Researcher: The target is ribulose-phosphate 3-epimerase from Vagococcus salmoninarum, and the site is a patch of helices and neighbouring loops.

Target sequence: MSLKFYPSLMCADFSHLEKEVKALEEAGIDMFHIDIMDGQYVANFAMGVQDIVAVRKATRKPIDVHLMVSNPSLYVNLFISLGVNLIYLHPETVPDLSQVIVEIKNQGCQVGLVISLTTDTEVVKKHLKTIDYLLIMTVPAGFSGQTFEGRSLDTIKRMTNYRQEEQLTFQLVIDGAVTKEIVAETKALGVNGFVLGTSVLFNQLASYKEIMKELRGGES

Starting minibinder, 68 residues: GAEEEYEKARKQFKEAREEFEEYVREFSKKAKDGDVDDDDIDELIEKDRELEKAFFKLVEARRKRKKS

Computed backbone of the complex, before any changes:
């Protein structure tokens, strides 16, 4: 099973964003993860349209956006037109979630749903046959550098068990305080992909290339 | 005072967000029709920058209000 690694660009050096994107691409990452916040759904601001435009120019790799905004439907067409390949939605921010999922997929863009620490998992279950990705937050949304929430392991186990029981095909991704140890532990639970931040990839002594080699277990 | 500065920053952020969202709606219509050019993207970036500035002014005003 090939693990997928998604660097969170809000953790990158913004004064050298193009250089960061190129270095990460050379290190063998799978898709760039861009956090979009509106200062209203979460009390922070991360990346914006200007950053998506810059990243798209710098790389042919896939780009995802994690929409932490009060009205994600407003932004779907905008981000797809800028070359975004995957949109993550918080289900509680989308009144007609089924319709928005169809609209994203009809434009050739992949769609994911987010389970935050407070999300009732029953809300997402009816959509799991139609989405491509499920993102489980292991920290509260909106800020980097937080501590992994152990209760997230129970949520991961429940969702991987449900995926197996219902013969579903979505890719399970975790985001928040991901370390080498967390990758190994949650891979065993059935996690497919990992959003990489400051706990493992950014602001480390080792190069991105060295870290990625270690995360993939050396050569395989 | 600090309360007045906070309320001013909050109003300015709300106004900047409303302007940005209206521009996003207009941009999205153009994108759907295939009419987006580099000038449209440059203006979208400028509106995004102004919204970011307004947000961080609000963050600073909030911190000052908490200290007072």
């Amino acid at each position: 099973m090939s693990l997928k690694f998604y660097p969170s660009l809000m953790c990158a050096d913004f004064s050298h964003l193009e250089k960061e994107v190129k270095a990460l691409e050379e290190a063998g990452i799978d898709m760039f993860h861009i956090d979009i916040m509106d200062g209203q759904y979460v009390a922070n601001f991360a990346m914006g349209v200007q950053d998506i435009v810059a990243v798209r120019k710098a790389t042919r790799k896939p780009i995802d956006v994690h929409l932490m905004v009060s009205n994600p439907s407003l932004y779907v067409n905008l981000f797809i037109s800028l070359g975004v390949n995957l949109i993550y939605l918080h289900p509680e921010t989308v009144p007609d979630l089924s319709q928005v999922i169809v609209e994203i997929k009809n434009q050739g863009c992949q769609v994911g749903l987010v389970i935050s620490l407070t999300t009732d998992t029953e809300v997402v279950k009816k959509h799991l046959k139609t989405i491509d990705y499920l993102l489980i937050m292991t920290v509260p949304a909106g800020f980097s550098g937080q501590t992994f929430e152990g209760r997230s392991l129970d949520t991961i186990k429940r969702m991987t068990n449900y995926r197996q029981e219902e013969q579903l095909t979505f890719q399970l991704v975790i985001d928040g305080a991901v370390t080498k140890e967390i990758v190994a532990e949650t891979k065993a639970l059935g996690v497919n992909g990992f959003v990489l931040g400051t706990s493992v990839l950014f602001n480390q002594l080792a190069s991105y290339k060295e870290i990625m080699k270690e995360l993939r277990g050396g050569e395989s | 005072g600090a309360e007045e500065e906070y309320e001013k920053a909050r109003k300015q952020f709300k106004e900047a967000r409303e302007e940005f969202e209206e521009y996003v709606r207009e941009f999205s219509k153009k994108a759907k029709d295939g009419d987006v050019d580099d000038d449209d993207i440059d203006e979208l970036i400028e509106k995004d920058r102004e919204l970011e500035k307004a947000f961080f002014k609000l963050v600073e005003a909030r911190r000052k209000r908490k200290k007072s």

Modeller: The structures and every effect on binding are computational predictions, not measurements. Initially, the binder's first helix lies against target L74, Y75 and L78, while its second covers target F45, V49, Q50 and V53.

Researcher: Assess whether E21V+D48L damages binding.

Modeller: It does; predicted binding suffers badly. In the starting design, binder E21 rests on target L74, and binder D48 hydrogen-bonds to the backbone of target V49 and Q50. Leucine's side chain cannot make those bonds, a plausible cause, but the variant has no reliable placement and neither substitution is isolated.

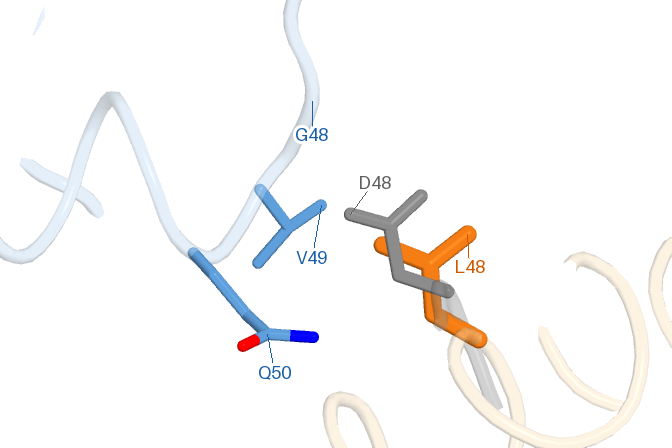
D48L beside target G48, V49 and Q50, with the old side chain gray, the new one orange and target residues blue. In every panel, a dashed line is a polar contact in that particular model; the text goes by what most predictions agree on, which may be fewer bonds.

Researcher: Is S28N+A31Y expected to increase affinity?

Modeller: Yes, an increase is expected, and both substitutions carry forward. These first-helix positions previously only grazed the target. Now N28 hydrogen-bonds to the backbone of target L74, while Y31 lies against target N77 and S81 and hydrogen-bonds to Q107. The longer side chains seem to bridge a gap, though their shares of the gain are unknown.

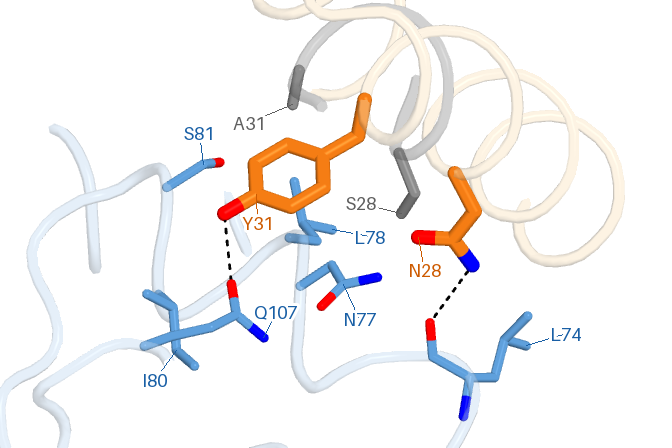
S28N+A31Y with target L74, N77, S81 and Q107.

Researcher: Could F27L+N28I boost binding?

Modeller: No, predicted binding falls sharply, with no dependable bound arrangement. The pair removes the binder's aromatic ring from target L78 and its hydrogen bond to the L74 backbone. Either loss could matter.

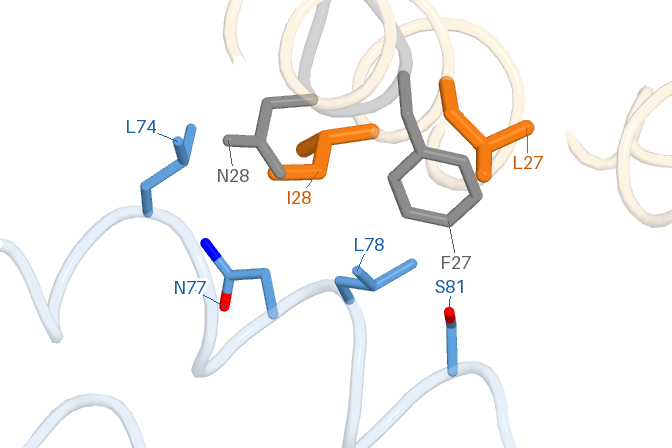
F27L+N28I with target L74, N77, L78 and S81.

Researcher: R17H would impair recognition of the target. True?

Modeller: Not true; predicted recognition stays steady. At this first-helix position, histidine both touches and hydrogen-bonds to target Q40, as arginine does, which may explain the tie. The best design so far keeps R17.

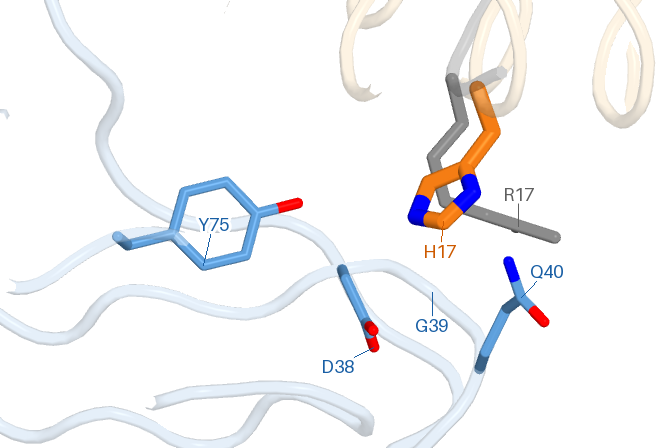
R17H with target D38, G39, Q40 and Y75.

Researcher: Assess whether R17K+R25K damages binding.

Modeller: It doesn't; modelled binding is stable. Binder K17 keeps the hydrogen bond to target Q40 and adds a salt bridge to D38, while binder K25 settles closer to target L74. The extra contacts bring no evident benefit, and neither substitution is kept.

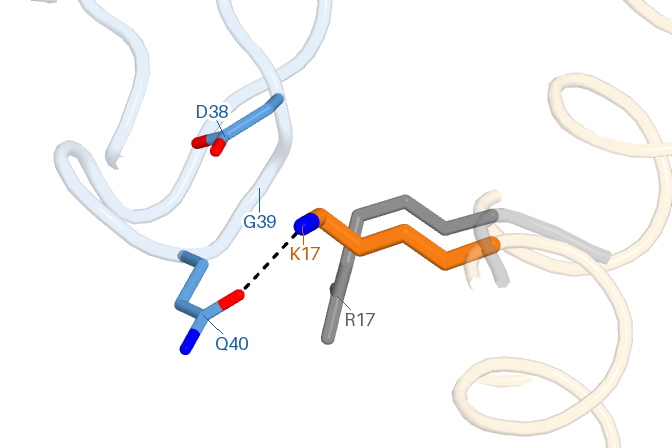
R17K with target D38, G39 and Q40.

Researcher: Is F27Y expected to increase affinity?

Modeller: No; no real change is expected. Tyrosine keeps a ring against target L78 and adds a hydrogen bond to target S81. That bond may only repay the cost of taking the hydroxyl out of water. F27 stays.

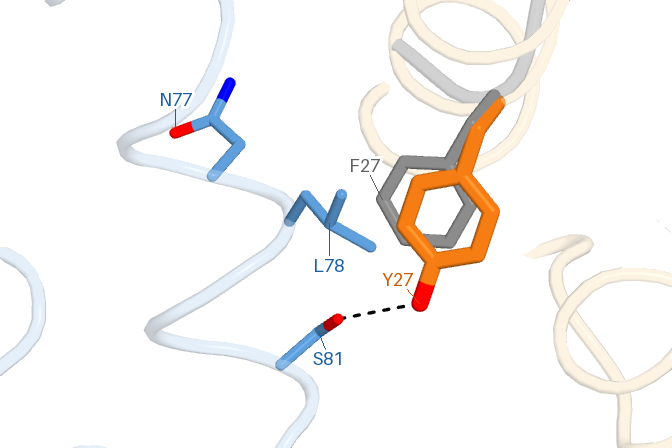
F27Y with target N77, L78 and S81.

Researcher: Could F27L+R49F strengthen binding?

Modeller: No, a large reduction is predicted. Binder L27 scarcely reaches target L78, where phenylalanine sat snugly. Position 49, on the binder's second helix, only brushes target Q50 with either side chain, so the lost ring is the likelier cause.

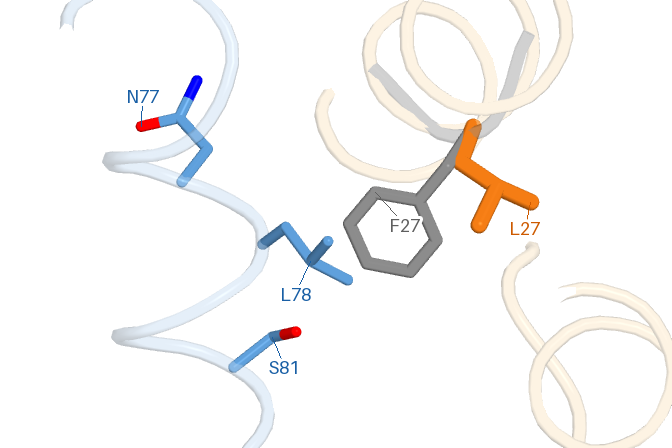
F27L with target N77, L78 and S81.

Researcher: R17Q+F27Y would impair recognition. True?

Modeller: Not true; computed recognition holds steady. Binder Q17 hydrogen-bonds to target Q40 and the D38 backbone, and binder Y27 again meets target L78 and S81, although binder F13 leaves target G39. Both substitutions seem to preserve their positions' roles, and neither is adopted.

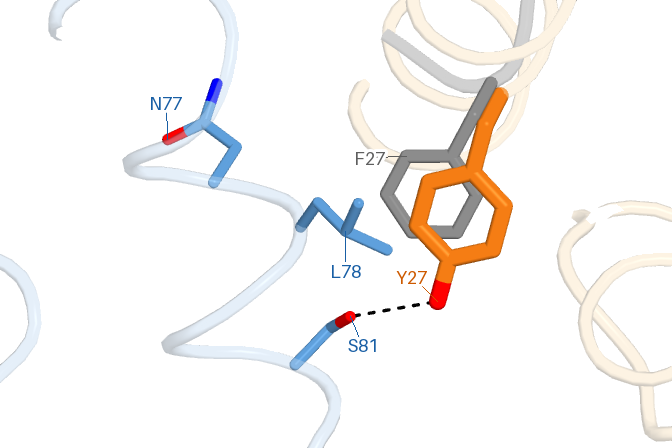
F27Y beside target N77, L78 and S81.

Researcher: Assess whether F27L+R49Q damages binding.

Modeller: It does; predicted binding suffers greatly. Binder L27 again falls short of target L78, and binder I41 loses target L82. A new hydrogen bond from binder Q49 to target Q50 does not compensate. A similar drop with a different partner substitution strengthens the case against F27L.

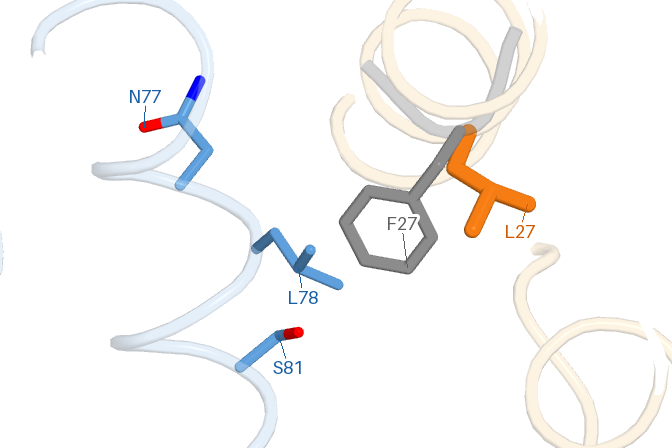
F27L beside target N77, L78 and S81.

Researcher: Is F13Y+L44F expected to increase affinity?

Modeller: No; a steep decrease is expected, and the binder cannot be placed with confidence. In the best design so far, F13 on the first helix touches target G39, and L44 on the second touches target L78. A ring at 44 might crowd that spot, but the added hydroxyl at 13 could also be responsible.

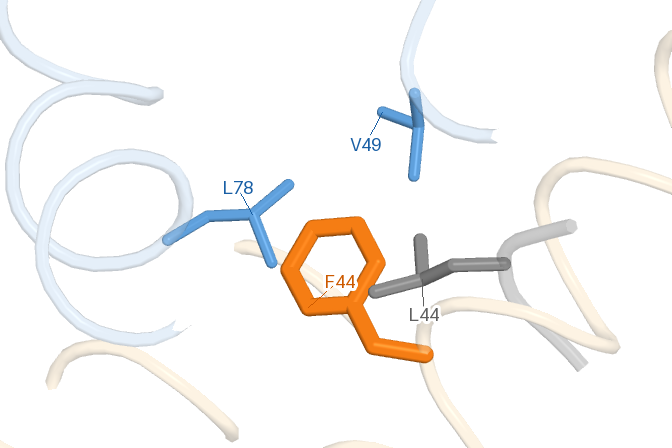
L44F with target V49 and L78.

Researcher: Could F27L+I45K boost binding?

Modeller: No, modelled binding is much weaker. Contact between binder position 27 and target L78 fades again. On the second helix, K45 keeps target Q50 but loses V53, so replacing a hydrophobic side chain with a charged one may add to the damage.

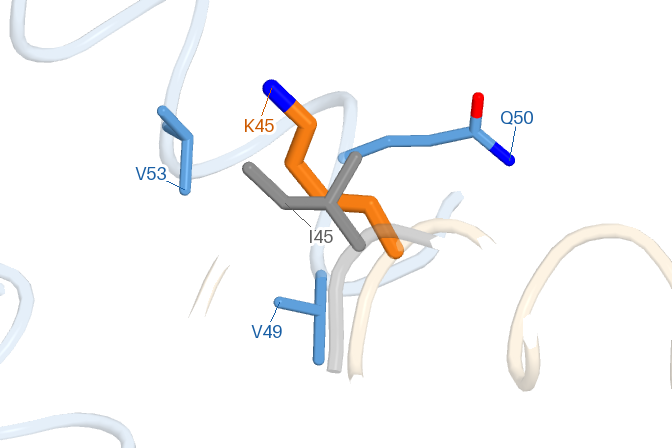
I45K with target V49, Q50 and V53.

Researcher: L51A would impair recognition. True?

Modeller: Not true; recognition is predicted to improve, and L51A carries forward. Alanine gives up most of this second-helix position's contact with target F45. Elsewhere, binder F27 gains target N77, and binder R17 switches its hydrogen bond from target Q40 to Y75. A smaller side chain may let the helices settle differently, though the local contacts alone don't explain the gain.

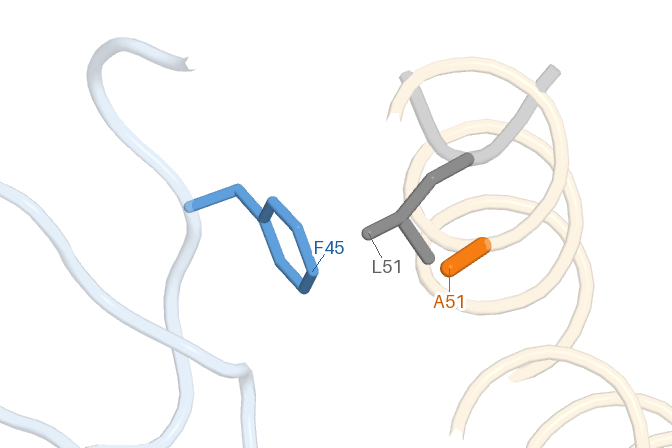
L51A with target F45.

Researcher: Assess whether R17N+V24L damages binding.

Modeller: It doesn't; predicted binding improves, and both join the best design so far. On the first helix, L24 reaches target L78 as well as L74 and Y75, while N17 drops the Y75 bond and only skims target D38 and Q40. Binder E21 trades its hydrogen bond to target Y75 for one to N71, and binder N28 gains one to target N77. Fuller hydrophobic packing by leucine is a reasonable explanation, but this trial doesn't separate the substitutions.

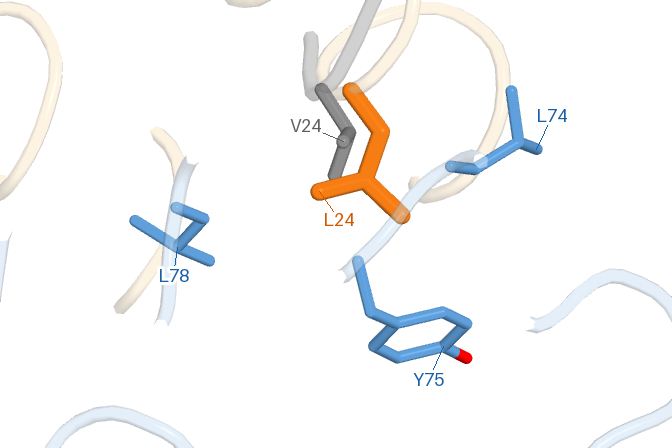
V24L with target L74, Y75 and L78.

Researcher: Is N17H+E52K expected to increase affinity?

Modeller: No; expected affinity is about level. Binder H17 rests against target D38 and Q40. On the second helix, K52 keeps contact with target F45 and hydrogen-bonds to the A46 backbone. Extra polar contacts along these loops again appear to add little, and the pair is not kept.

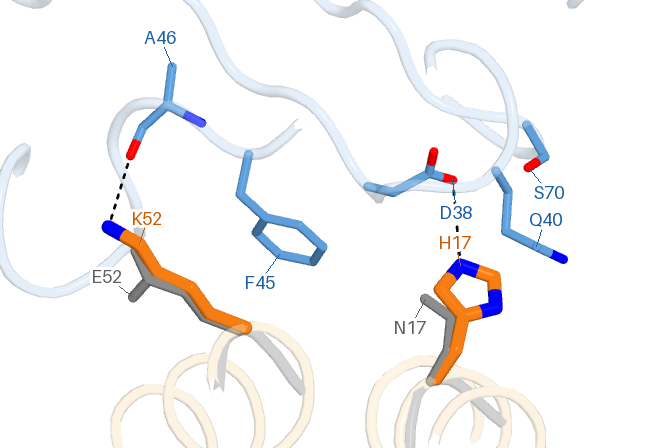
N17H+E52K with target D38, Q40, F45 and A46.

Researcher: Could L24F+F56L strengthen binding?

Modeller: No, computed binding drops heavily, with no trustworthy placement. Phenylalanine may be too bulky where binder L24 fits against target L74, Y75 and L78. The second helix also loses the F56 ring that meets target F45, so the cause stays open.

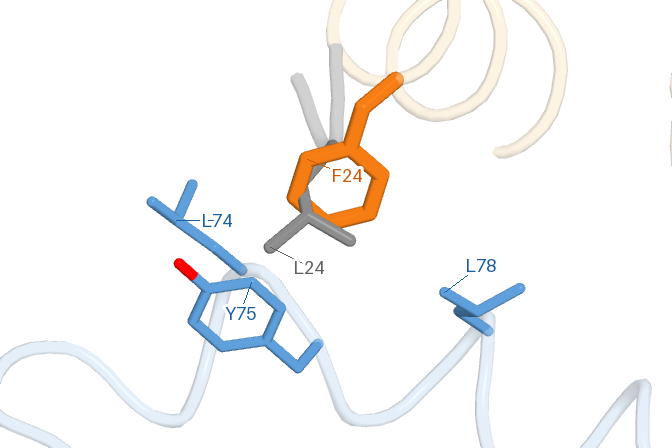
L24F with target L74, Y75 and L78.

Researcher: I41M+I45E would impair recognition. True?

Modeller: True, predicted recognition is severely impaired. Binder position 41 shifts from target L82 to L78, while binder L44 loses L78. Binder E45 keeps target Q50 but loses V49. Together the substitutions seem to disrupt the second helix's hydrophobic face, where a carboxylate is a poor stand-in for isoleucine.

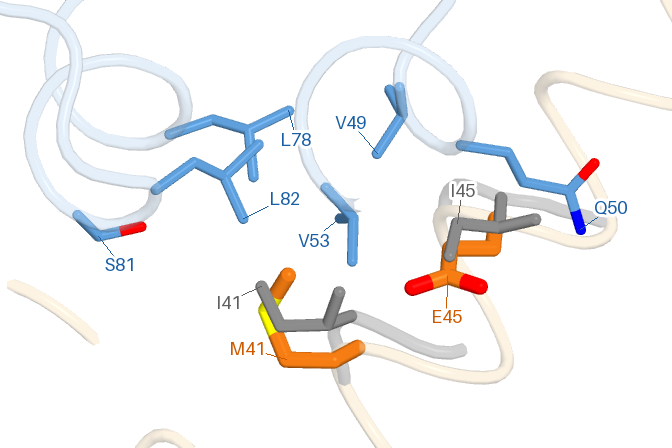
I41M+I45E with target V49, Q50, L78 and L82.

Researcher: Assess whether D48E damages binding.

Modeller: It doesn't; predicted binding is stable. Glutamate keeps the hydrogen bond to the backbone of target V49 and also touches G48, suggesting that either carboxylate can serve here. D48 stays.

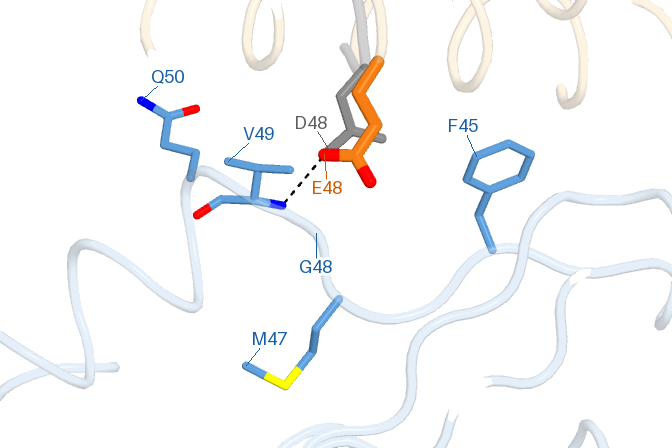
D48E with target G48, V49 and Q50.

Researcher: Which design comes out best overall?

Modeller: The one carrying R17N+V24L+S28N+A31Y+L51A. It is predicted to bind far better than the starting design, with a confidently modelled interface.

Final sequence: GAEEEYEKARKQFKEANEEFEEYLREFNKKYKDGDVDDDDIDELIEKDREAEKAFFKLVEARRKRKKS

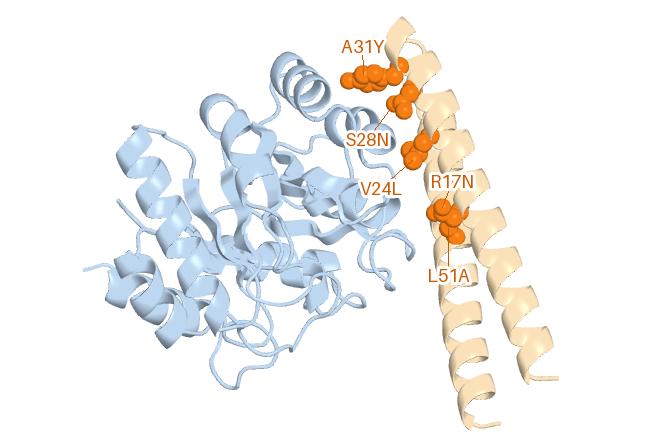
The final complex, with the target pale blue, the binder pale orange and side chains that differ from the start as orange spheres.

Researcher: What does this target want from a binder?

Modeller: The predictions favor closely fitted hydrophobic packing over target L74, Y75 and L78, supplied by binder F20, L24 and an aromatic ring at 27, either phenylalanine or tyrosine. Beside this, they favor binder N28 and Y31 together, hydrogen-bonding to the target's L74 backbone, N77 and Q107.

On the second helix, they favor aliphatic I41, L44 and I45 against target L82, L78 and V49, and a carboxylate at 48 to meet the V49 backbone. Binder F13, F55 and F56 surround target F45, where alanine at binder position 51 does better than leucine. Binder position 17 accepts several polar side chains.

The clearest thing to avoid is leucine at 27, which fares badly in every pairing, though it never appears alone. On weaker evidence, also from pairs, the predictions disfavor charge at 45, phenylalanine at 24 or 44, and hydrophobic replacements for the hydrogen-bonding residues at 28 and 48.